Nanobody variants against a GNAT family N-acetyltransferase

The target is a GNAT family N-acetyltransferase from Gammaproteobacteria: MQPIYLRQLRRQDKASVMLLLQDPAVMRFLGPGRALSDEQAQQWFDEALRAQSRWVIAACEQDELLGFCGVKEMDGVFDFGYFLRSCYWGQGIATQACRLALQKIQHRGDLHALRVFIADDNLASQGVAKKLGWKKLAAGQHNGINGHYYRIVPIQSAT

The starting nanobody, numbered sequentially rather than by an antibody scheme, is: QLQLVESGGGLVQAGGSLRLSCTASGRTYGMGWFRQGPGKEREFVARIDSFSGRTYYADSVKGRFTISRDNAKNTLYLQMNSLKSEDTAVYYCAAITSILDFFFGTFDSWGKGTRVTVSS

Structure prediction before any mutation:
Amino acid sequence: MQPIYLRQLRRQDKASVMLLLQDPAVMRFLGPGRALSDEQAQQWFDEALRAQSRWVIAACEQDELLGFCGVKEMDGVFDFGYFLRSCYWGQGIATQACRLALQKIQHRGDLHALRVFIADDNLASQGVAKKLGWKKLAAGQHNGINGHYYRIVPIQSAT
Amino acid sequence: QLQLVESGGGLVQAGGSLRLSCTASGRTYGMGWFRQGPGKEREFVARIDSFSGRTYYADSVKGRFTISRDNAKNTLYLQMNSLKSEDTAVYYCAAITSILDFFFGTFDSWGKGTRVTVSS
């Protein structure tokens, strides 16, 4: 598995971000449902650069942006999300990125009280949750999308 | 600051119909309706995405309510048919104004609501 690390978004990441947001395979599972136009992707990049609300998943060797991951709190529910350029799927990168993200936040109180919603048709994210040992809880509906809530399990004491 | 102004609420007999409107003062990436009944928590009713035009409905209103949007007027509608006493609530228009929040379906702007009362 390629070594990765988490960092902030940079202006020089623009080309990689455009590739990510204009990849139909990636975008079909996100709010837009389809690849963004150049203008929409540029607007997303500018706002992400200002907000820095999620980390960049970067390859250690060439510092290439592979995707994004992180946690966004919404009304007492954590929205833990990631998305990767499709050419990097199936390599364990998403799971490793999520482990790194949890290491950065797990000292911030009791993660066991927090919930993450994962849609039933998002099999990739469900696979990551399973590999991380997250506990599948009740079925639910978030803004009209069927899925399940999961309880985050902290990284073991060997962190 | 985005402003969302609801209208069309009122008193209606069970089995009747009502159409709600919500006018947005600016650009949105998605819009939806929520409601809060007496003594209840606010709940999702319907959503429409600005890019795809896809619609989503709570199970309790499927087949009875139809969400739509007039892009030229920047106006969101909720057609409510076959109304029941359980539909009595304050109905809130909601919008997604941040492209980042759009990716995750997070509503960031809310109207003040319009009251719908369904009498038996």

All structures here are computed rather than measured, as is every verdict on whether an edit strengthens, weakens or maintains binding.

The first mutant carries D49->G, at a binder aspartate that only grazes target G31. Predicted affinity decreases, and the starting design remains the running best. The model cannot place this mutant reliably, so contacts do not explain the loss. The aspartate may help shape the nanobody's own binding surface.

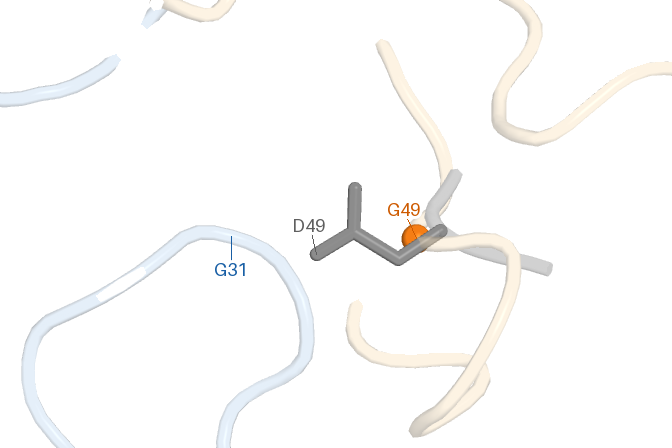
D49->G laid onto the earlier design's pose near target G31, with the old side chain in gray, the new residue in orange and the target's residues in blue. Each close-up shows one of several predicted models, with close polar atoms joined by dashes; a bond that most other predictions lack is treated as absent in the text.

F103->I changes a binder phenylalanine that lies against target L21, M27, L30, P32, L36, W44 and F83 and shares a backbone hydrogen bond with G31. Predicted binding is much stronger, and this mutant becomes the running best. The isoleucine keeps the backbone bond and touches target P32, L36 and W44, while binder R47 gains contact with target N143. This largely hydrophobic pocket probably accommodates a compact, branched side chain more comfortably than a ring, even though the ring reaches more of it.

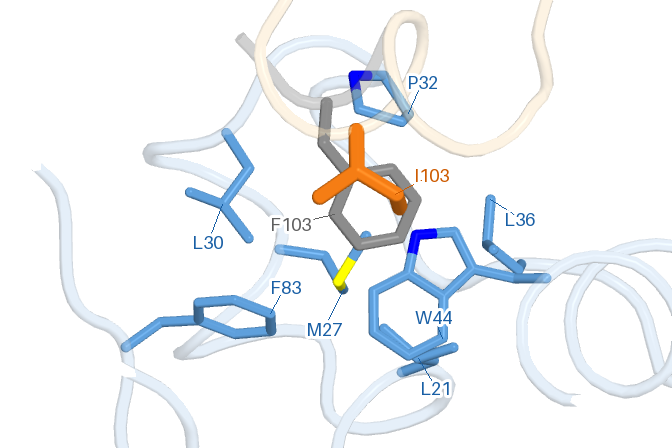
F103->I among target L21, M27, L30, P32, L36, W44 and F83.

L100->R puts a positive charge where the binder's leucine rests on target W44, E47 and A48. The edit is computed to be unfavorable and is dropped. The arginine retains only E47 of those partners, and binder T106 loses target M74, although binder F51 and F104 pick up target R34 and K72, respectively. Giving up nonpolar contact with W44 and A48 likely costs more than proximity to the glutamate returns.

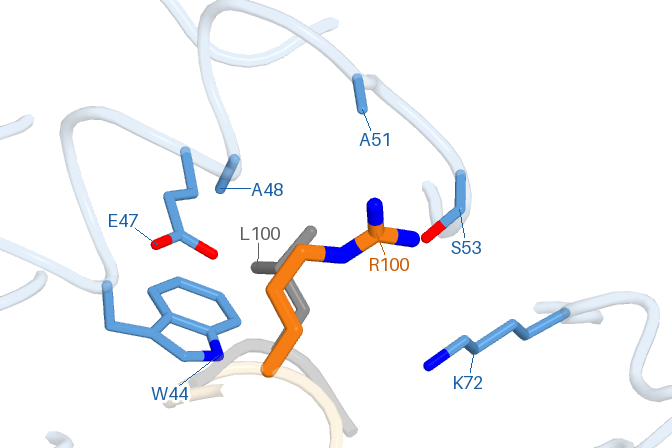
L100->R with target W44, E47, A48, A51, S53 and K72.

With I99->L, the binder isoleucine lying along target Q40, Q43, W44 and E47 is exchanged for its isomer. By the model, the mutant is less likely to bind, so isoleucine stays. The leucine still meets Q40, Q43 and W44, and the backbones of binder residues 99 and 100 now hydrogen-bond to E47 in place of packing against it. These similar contacts offer no clear explanation, though branching close to the backbone may fit this target helix better.

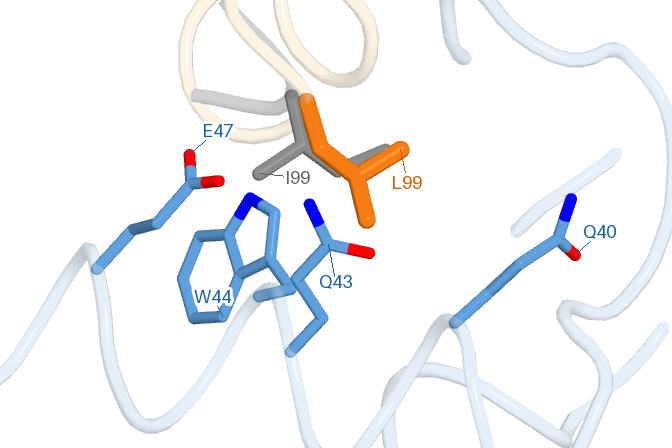
I99->L beside target Q40, Q43, W44 and E47.

D108->F replaces a binder aspartate that has no lasting contact with the target. Predicted affinity is essentially unchanged, and the edit is not kept. The ring reaches target K72, M74 and V77. Among other shifts, binder S98 gains a hydrogen bond to target E47, while binder T106 loses M74. The new packing may partly substitute for existing packing, leaving no net benefit.

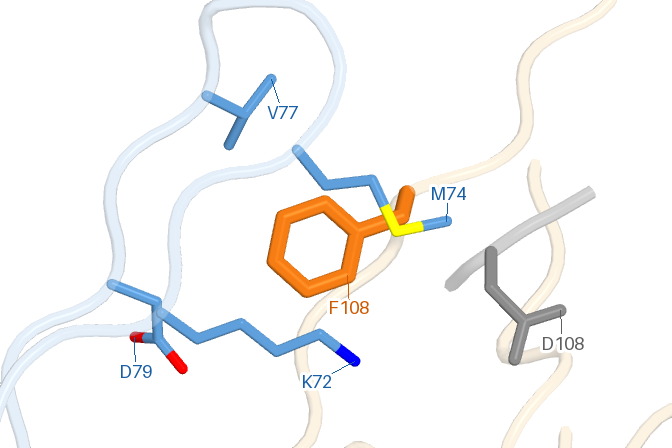
D108->F with target K72, M74, V77 and D79.

G105->V adds a side chain to a binder residue whose backbone hydrogen-bonds to target N143. Predicted affinity increases, making F103->I/G105->V the running best. The valine preserves that bond and also rests against N143. Elsewhere, binder S98 bonds to target E47, binder I99 loses E47, and binder I103 trades target L36 for F83. A branched side chain plausibly fills space beside the asparagine and steadies a loop that glycine leaves flexible.

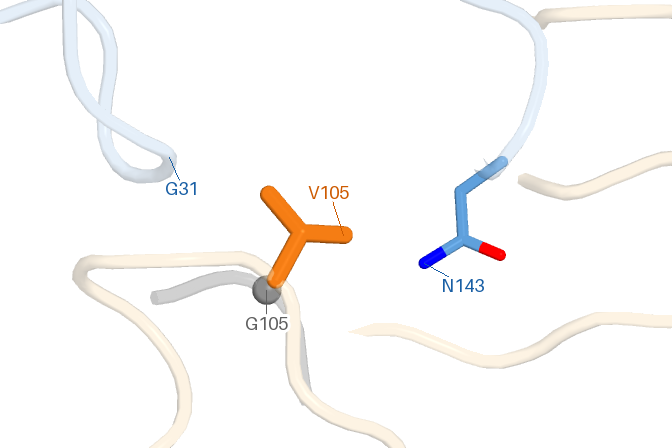
G105->V next to target G31 and N143.

L100->W brings a large aromatic group to the binder site that contacts target W44, E47 and A48. Predicted binding is far weaker, and leucine is retained. The tryptophan lies against target R54, F68 and F83 instead, and hydrogen bonds from binder Y29 to target Q43 and from binder D59 to target Q141 disappear. The ring seems too bulky for the leucine's niche and may shift the whole nanobody. Like arginine, it gives up W44 and A48.

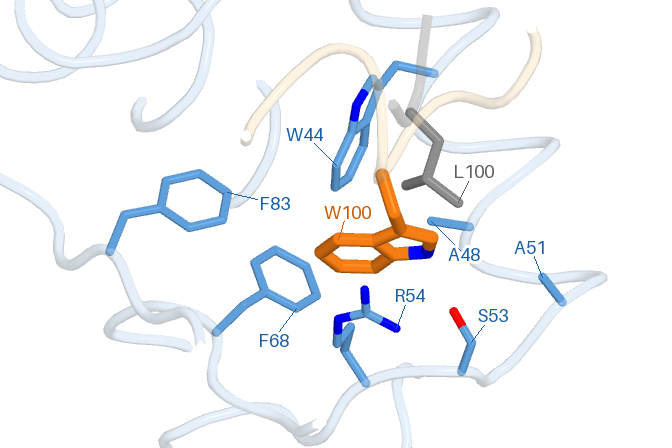
L100->W with target residues including W44, A48, R54, F68 and F83.

V105->I lengthens the binder valine that touches target N143 and bonds to it through the backbone. The change is computed to be neutral, so the running best keeps valine. The isoleucine holds both interactions and also reaches target G31, while binder F51 gains target Q40 and binder F107 loses N143. Valine apparently already supplies what a branched residue can offer here.

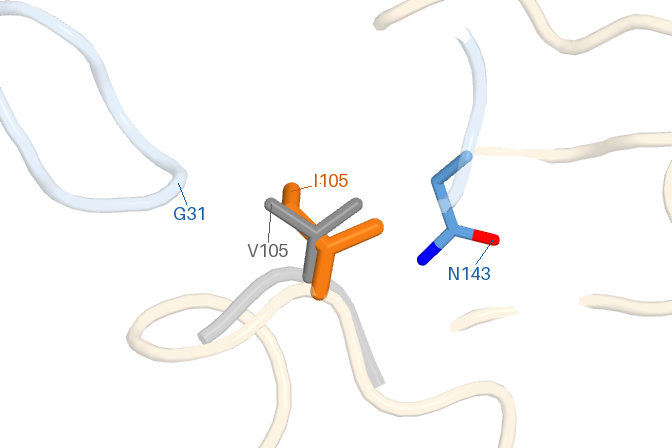
V105->I alongside target G31 and N143.

In Y29->R, arginine takes the place of a binder tyrosine that hydrogen-bonds to target Q43. This mutant is much less likely to bind, by the model, and is set aside. No dependable bound arrangement emerges. Loss of the hydrogen bond, loss of the ring's support for nearby loops and the added charge are all possible causes.

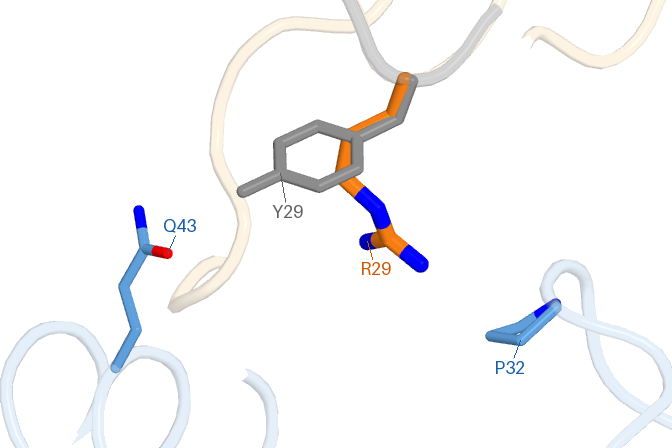
Y29->R laid onto the earlier design's pose, with target P32 and Q43.

F102->I alters the binder phenylalanine that sits against target loop residues G31 and P32. The edit is computed to be favorable and joins the running best, now F102->I/F103->I/G105->V. The isoleucine keeps P32 and exchanges G31 for target L36 and W44. Among the surrounding changes, binder F51 and S52 gain target Q40 and R34, respectively, and binder S98 loses its bond to target E47. The likely benefit is that the smaller side chain tucks into the hydrophobic patch around W44.

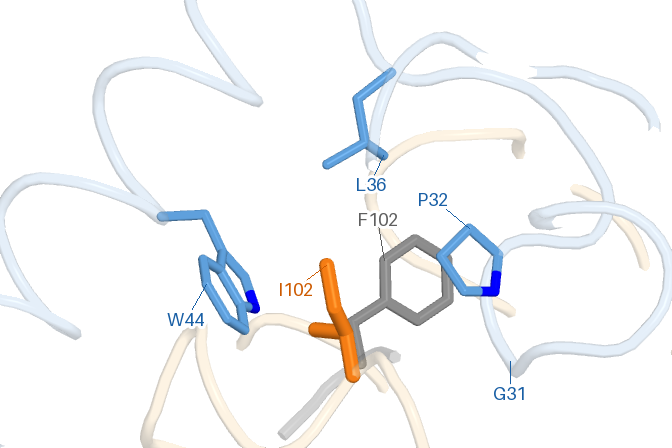
F102->I among target G31, P32, L36 and W44.

I99->S places a small polar residue where the binder's isoleucine now contacts target Q43, W44 and E47. Predicted affinity decreases sharply, and the running best stands. The modelled complex is too uncertain to show new contacts. Taken with the leucine mutant, the result suggests that this position depends on both the nonpolar bulk and the particular shape of isoleucine.

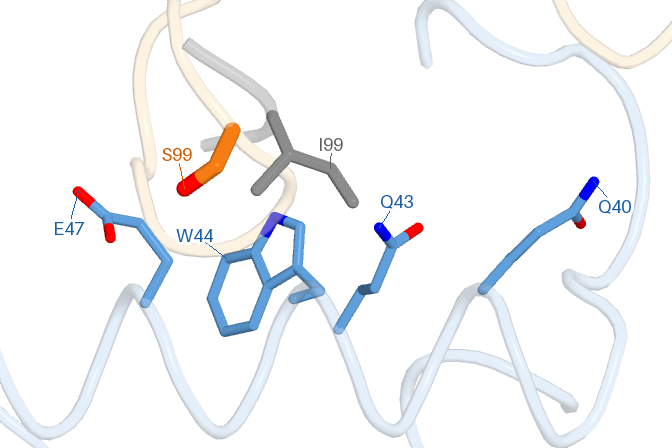
I99->S overlaid on the earlier design's pose, with target Q40, Q43, W44 and E47.

D49->A trims the binder aspartate, which lightly brushes target G31 and P32, to a methyl group. Predicted binding is much weaker, so aspartate remains. As with glycine, the model finds no convincing placement. Since alanine also fares poorly, glycine's flexibility is unlikely to be the whole explanation. The carboxylate itself may organize the nanobody's binding loops.

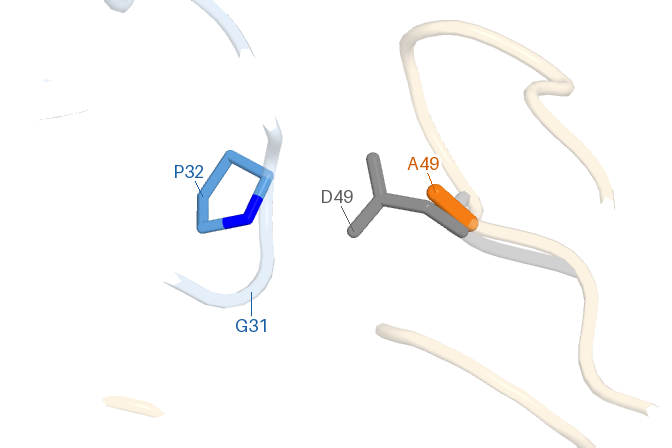
D49->A superimposed on the earlier design's pose, near target G31 and P32.

F51->L swaps out a binder ring that touches target Q40, at a residue whose backbone hydrogen-bonds to target R34. Predicted affinity holds about level, and the edit is not carried forward. The leucine keeps the Q40 contact without the backbone bond, while binder I99 regains Q40 and binder I102 loses target W44. An aromatic ring appears unnecessary for covering this glutamine.

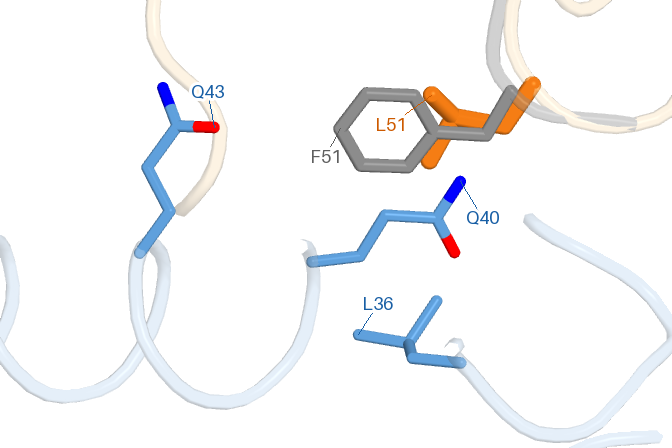
F51->L with target L36, Q40 and Q43.

Y56->K changes a binder tyrosine that skims target G31, P32, G33, N143 and G144. By the model, the mutant is about as likely to bind as the running best, which stays in place. The lysine makes only faint contact with N143 and G144, and binder R47, S52 and I102 lose their packing against target N143, R34 and W44, respectively. The position is probably peripheral enough to tolerate a flexible, charged side chain.

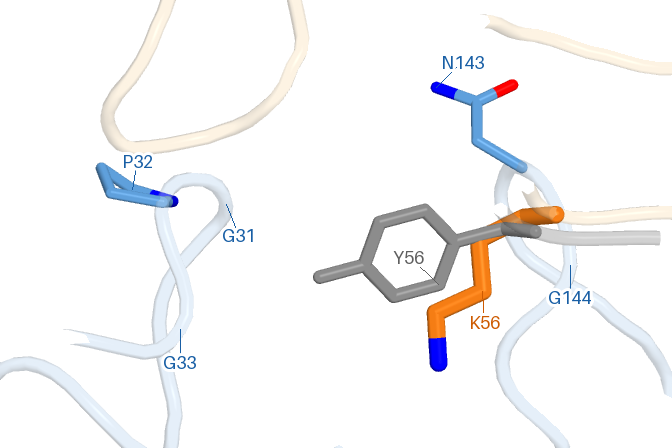
Y56->K near target G31, P32, G33, N143 and G144.

R27->N shortens and neutralizes a binder arginine in marginal contact with target Q43. There is no appreciable change in predicted binding, and arginine is kept. The asparagine has no persistent partner on the target. Binder I99 gains target Q40, while binder S52 and I102 lose target R34 and W44, respectively. Neither the reach nor the charge of the arginine seems to contribute much.

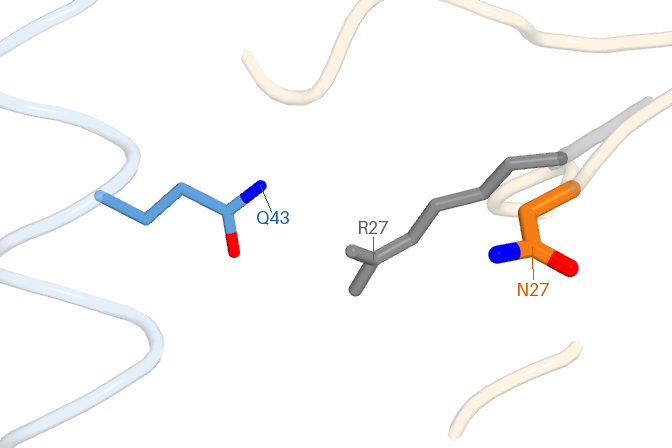
R27->N in the vicinity of target Q43.

S98->T adds a methyl group to a binder serine that only just reaches target E47 and K72. The edit is computed to be strongly unfavorable and is discarded. The model settles on no trustworthy complex, leaving the cause open. One possibility is that the extra branch crowds the start of the loop carrying binder residues 99 to 106.

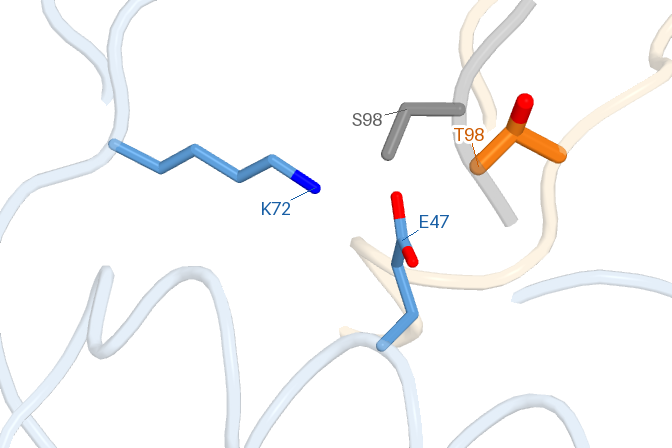
S98->T with target E47 and K72.

D101->W substitutes tryptophan for a binder aspartate that lies against target K72 and forms a salt bridge with it. Predicted affinity decreases greatly, and the aspartate stays. The mutant's position on the target cannot be assigned with confidence. The edit both removes a charge pair and inserts a large ring into the main binding loop, and either could account for the loss.

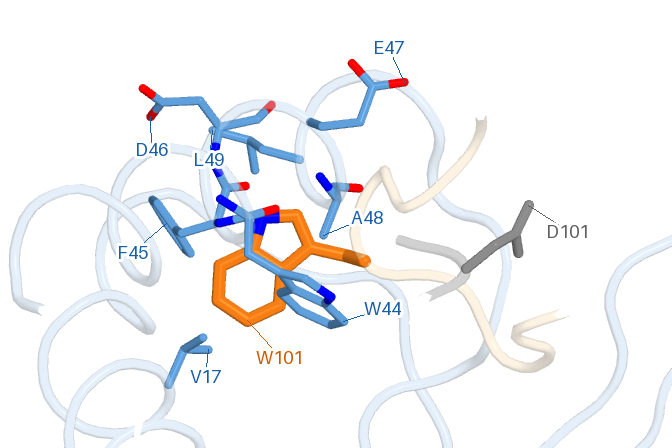
D101->W laid onto the earlier design's pose, with target residues including V17, W44, E47 and A48.

The best design overall is F102->I/F103->I/G105->V, which has a confidently modelled interface and far stronger predicted binding than the start: QLQLVESGGGLVQAGGSLRLSCTASGRTYGMGWFRQGPGKEREFVARIDSFSGRTYYADSVKGRFTISRDNAKNTLYLQMNSLKSEDTAVYYCAAITSILDIIFVTFDSWGKGTRVTVSS

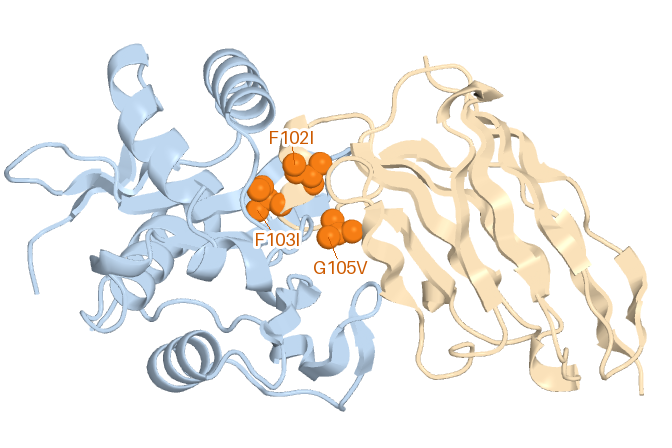
The whole final complex, with the target in pale blue, the binder in pale orange and the side chains of F102->I/F103->I/G105->V as orange spheres.

Against this target, the predictions favor an interface carried by binder residues 99 to 106, with medium-sized aliphatic side chains gathered around target W44. Binder I99 and L100 suit the helix bearing W44, and isoleucine is preferred to phenylalanine at both 102 and 103, between W44 and the target loop from L30 to L36. At binder position 105, valine or isoleucine serves about equally well beside target N143. The best model also has binder F104 against target L30, R54, G81, Y82 and F83, and binder T106 against target M74, although neither position is tested by an edit.

Around that core, the predictions favor keeping binder D101 paired with target K72, along with the backbone hydrogen bonds from binder 103 to target G31 and from binder 105 to target N143. They also favor retaining binder Y29, D49 and S98, which are sensitive despite their limited contact with the target. Binder positions 27, 51, 56 and 108 each tolerate the one replacement tried, without predicted gain. The changes to avoid, by the model, are arginine at 29, glycine or alanine at 49, threonine at 98, leucine or serine at 99, arginine or tryptophan at 100, and tryptophan at 101. On this surface, how well a side chain fits appears to matter more than how many target residues it reaches.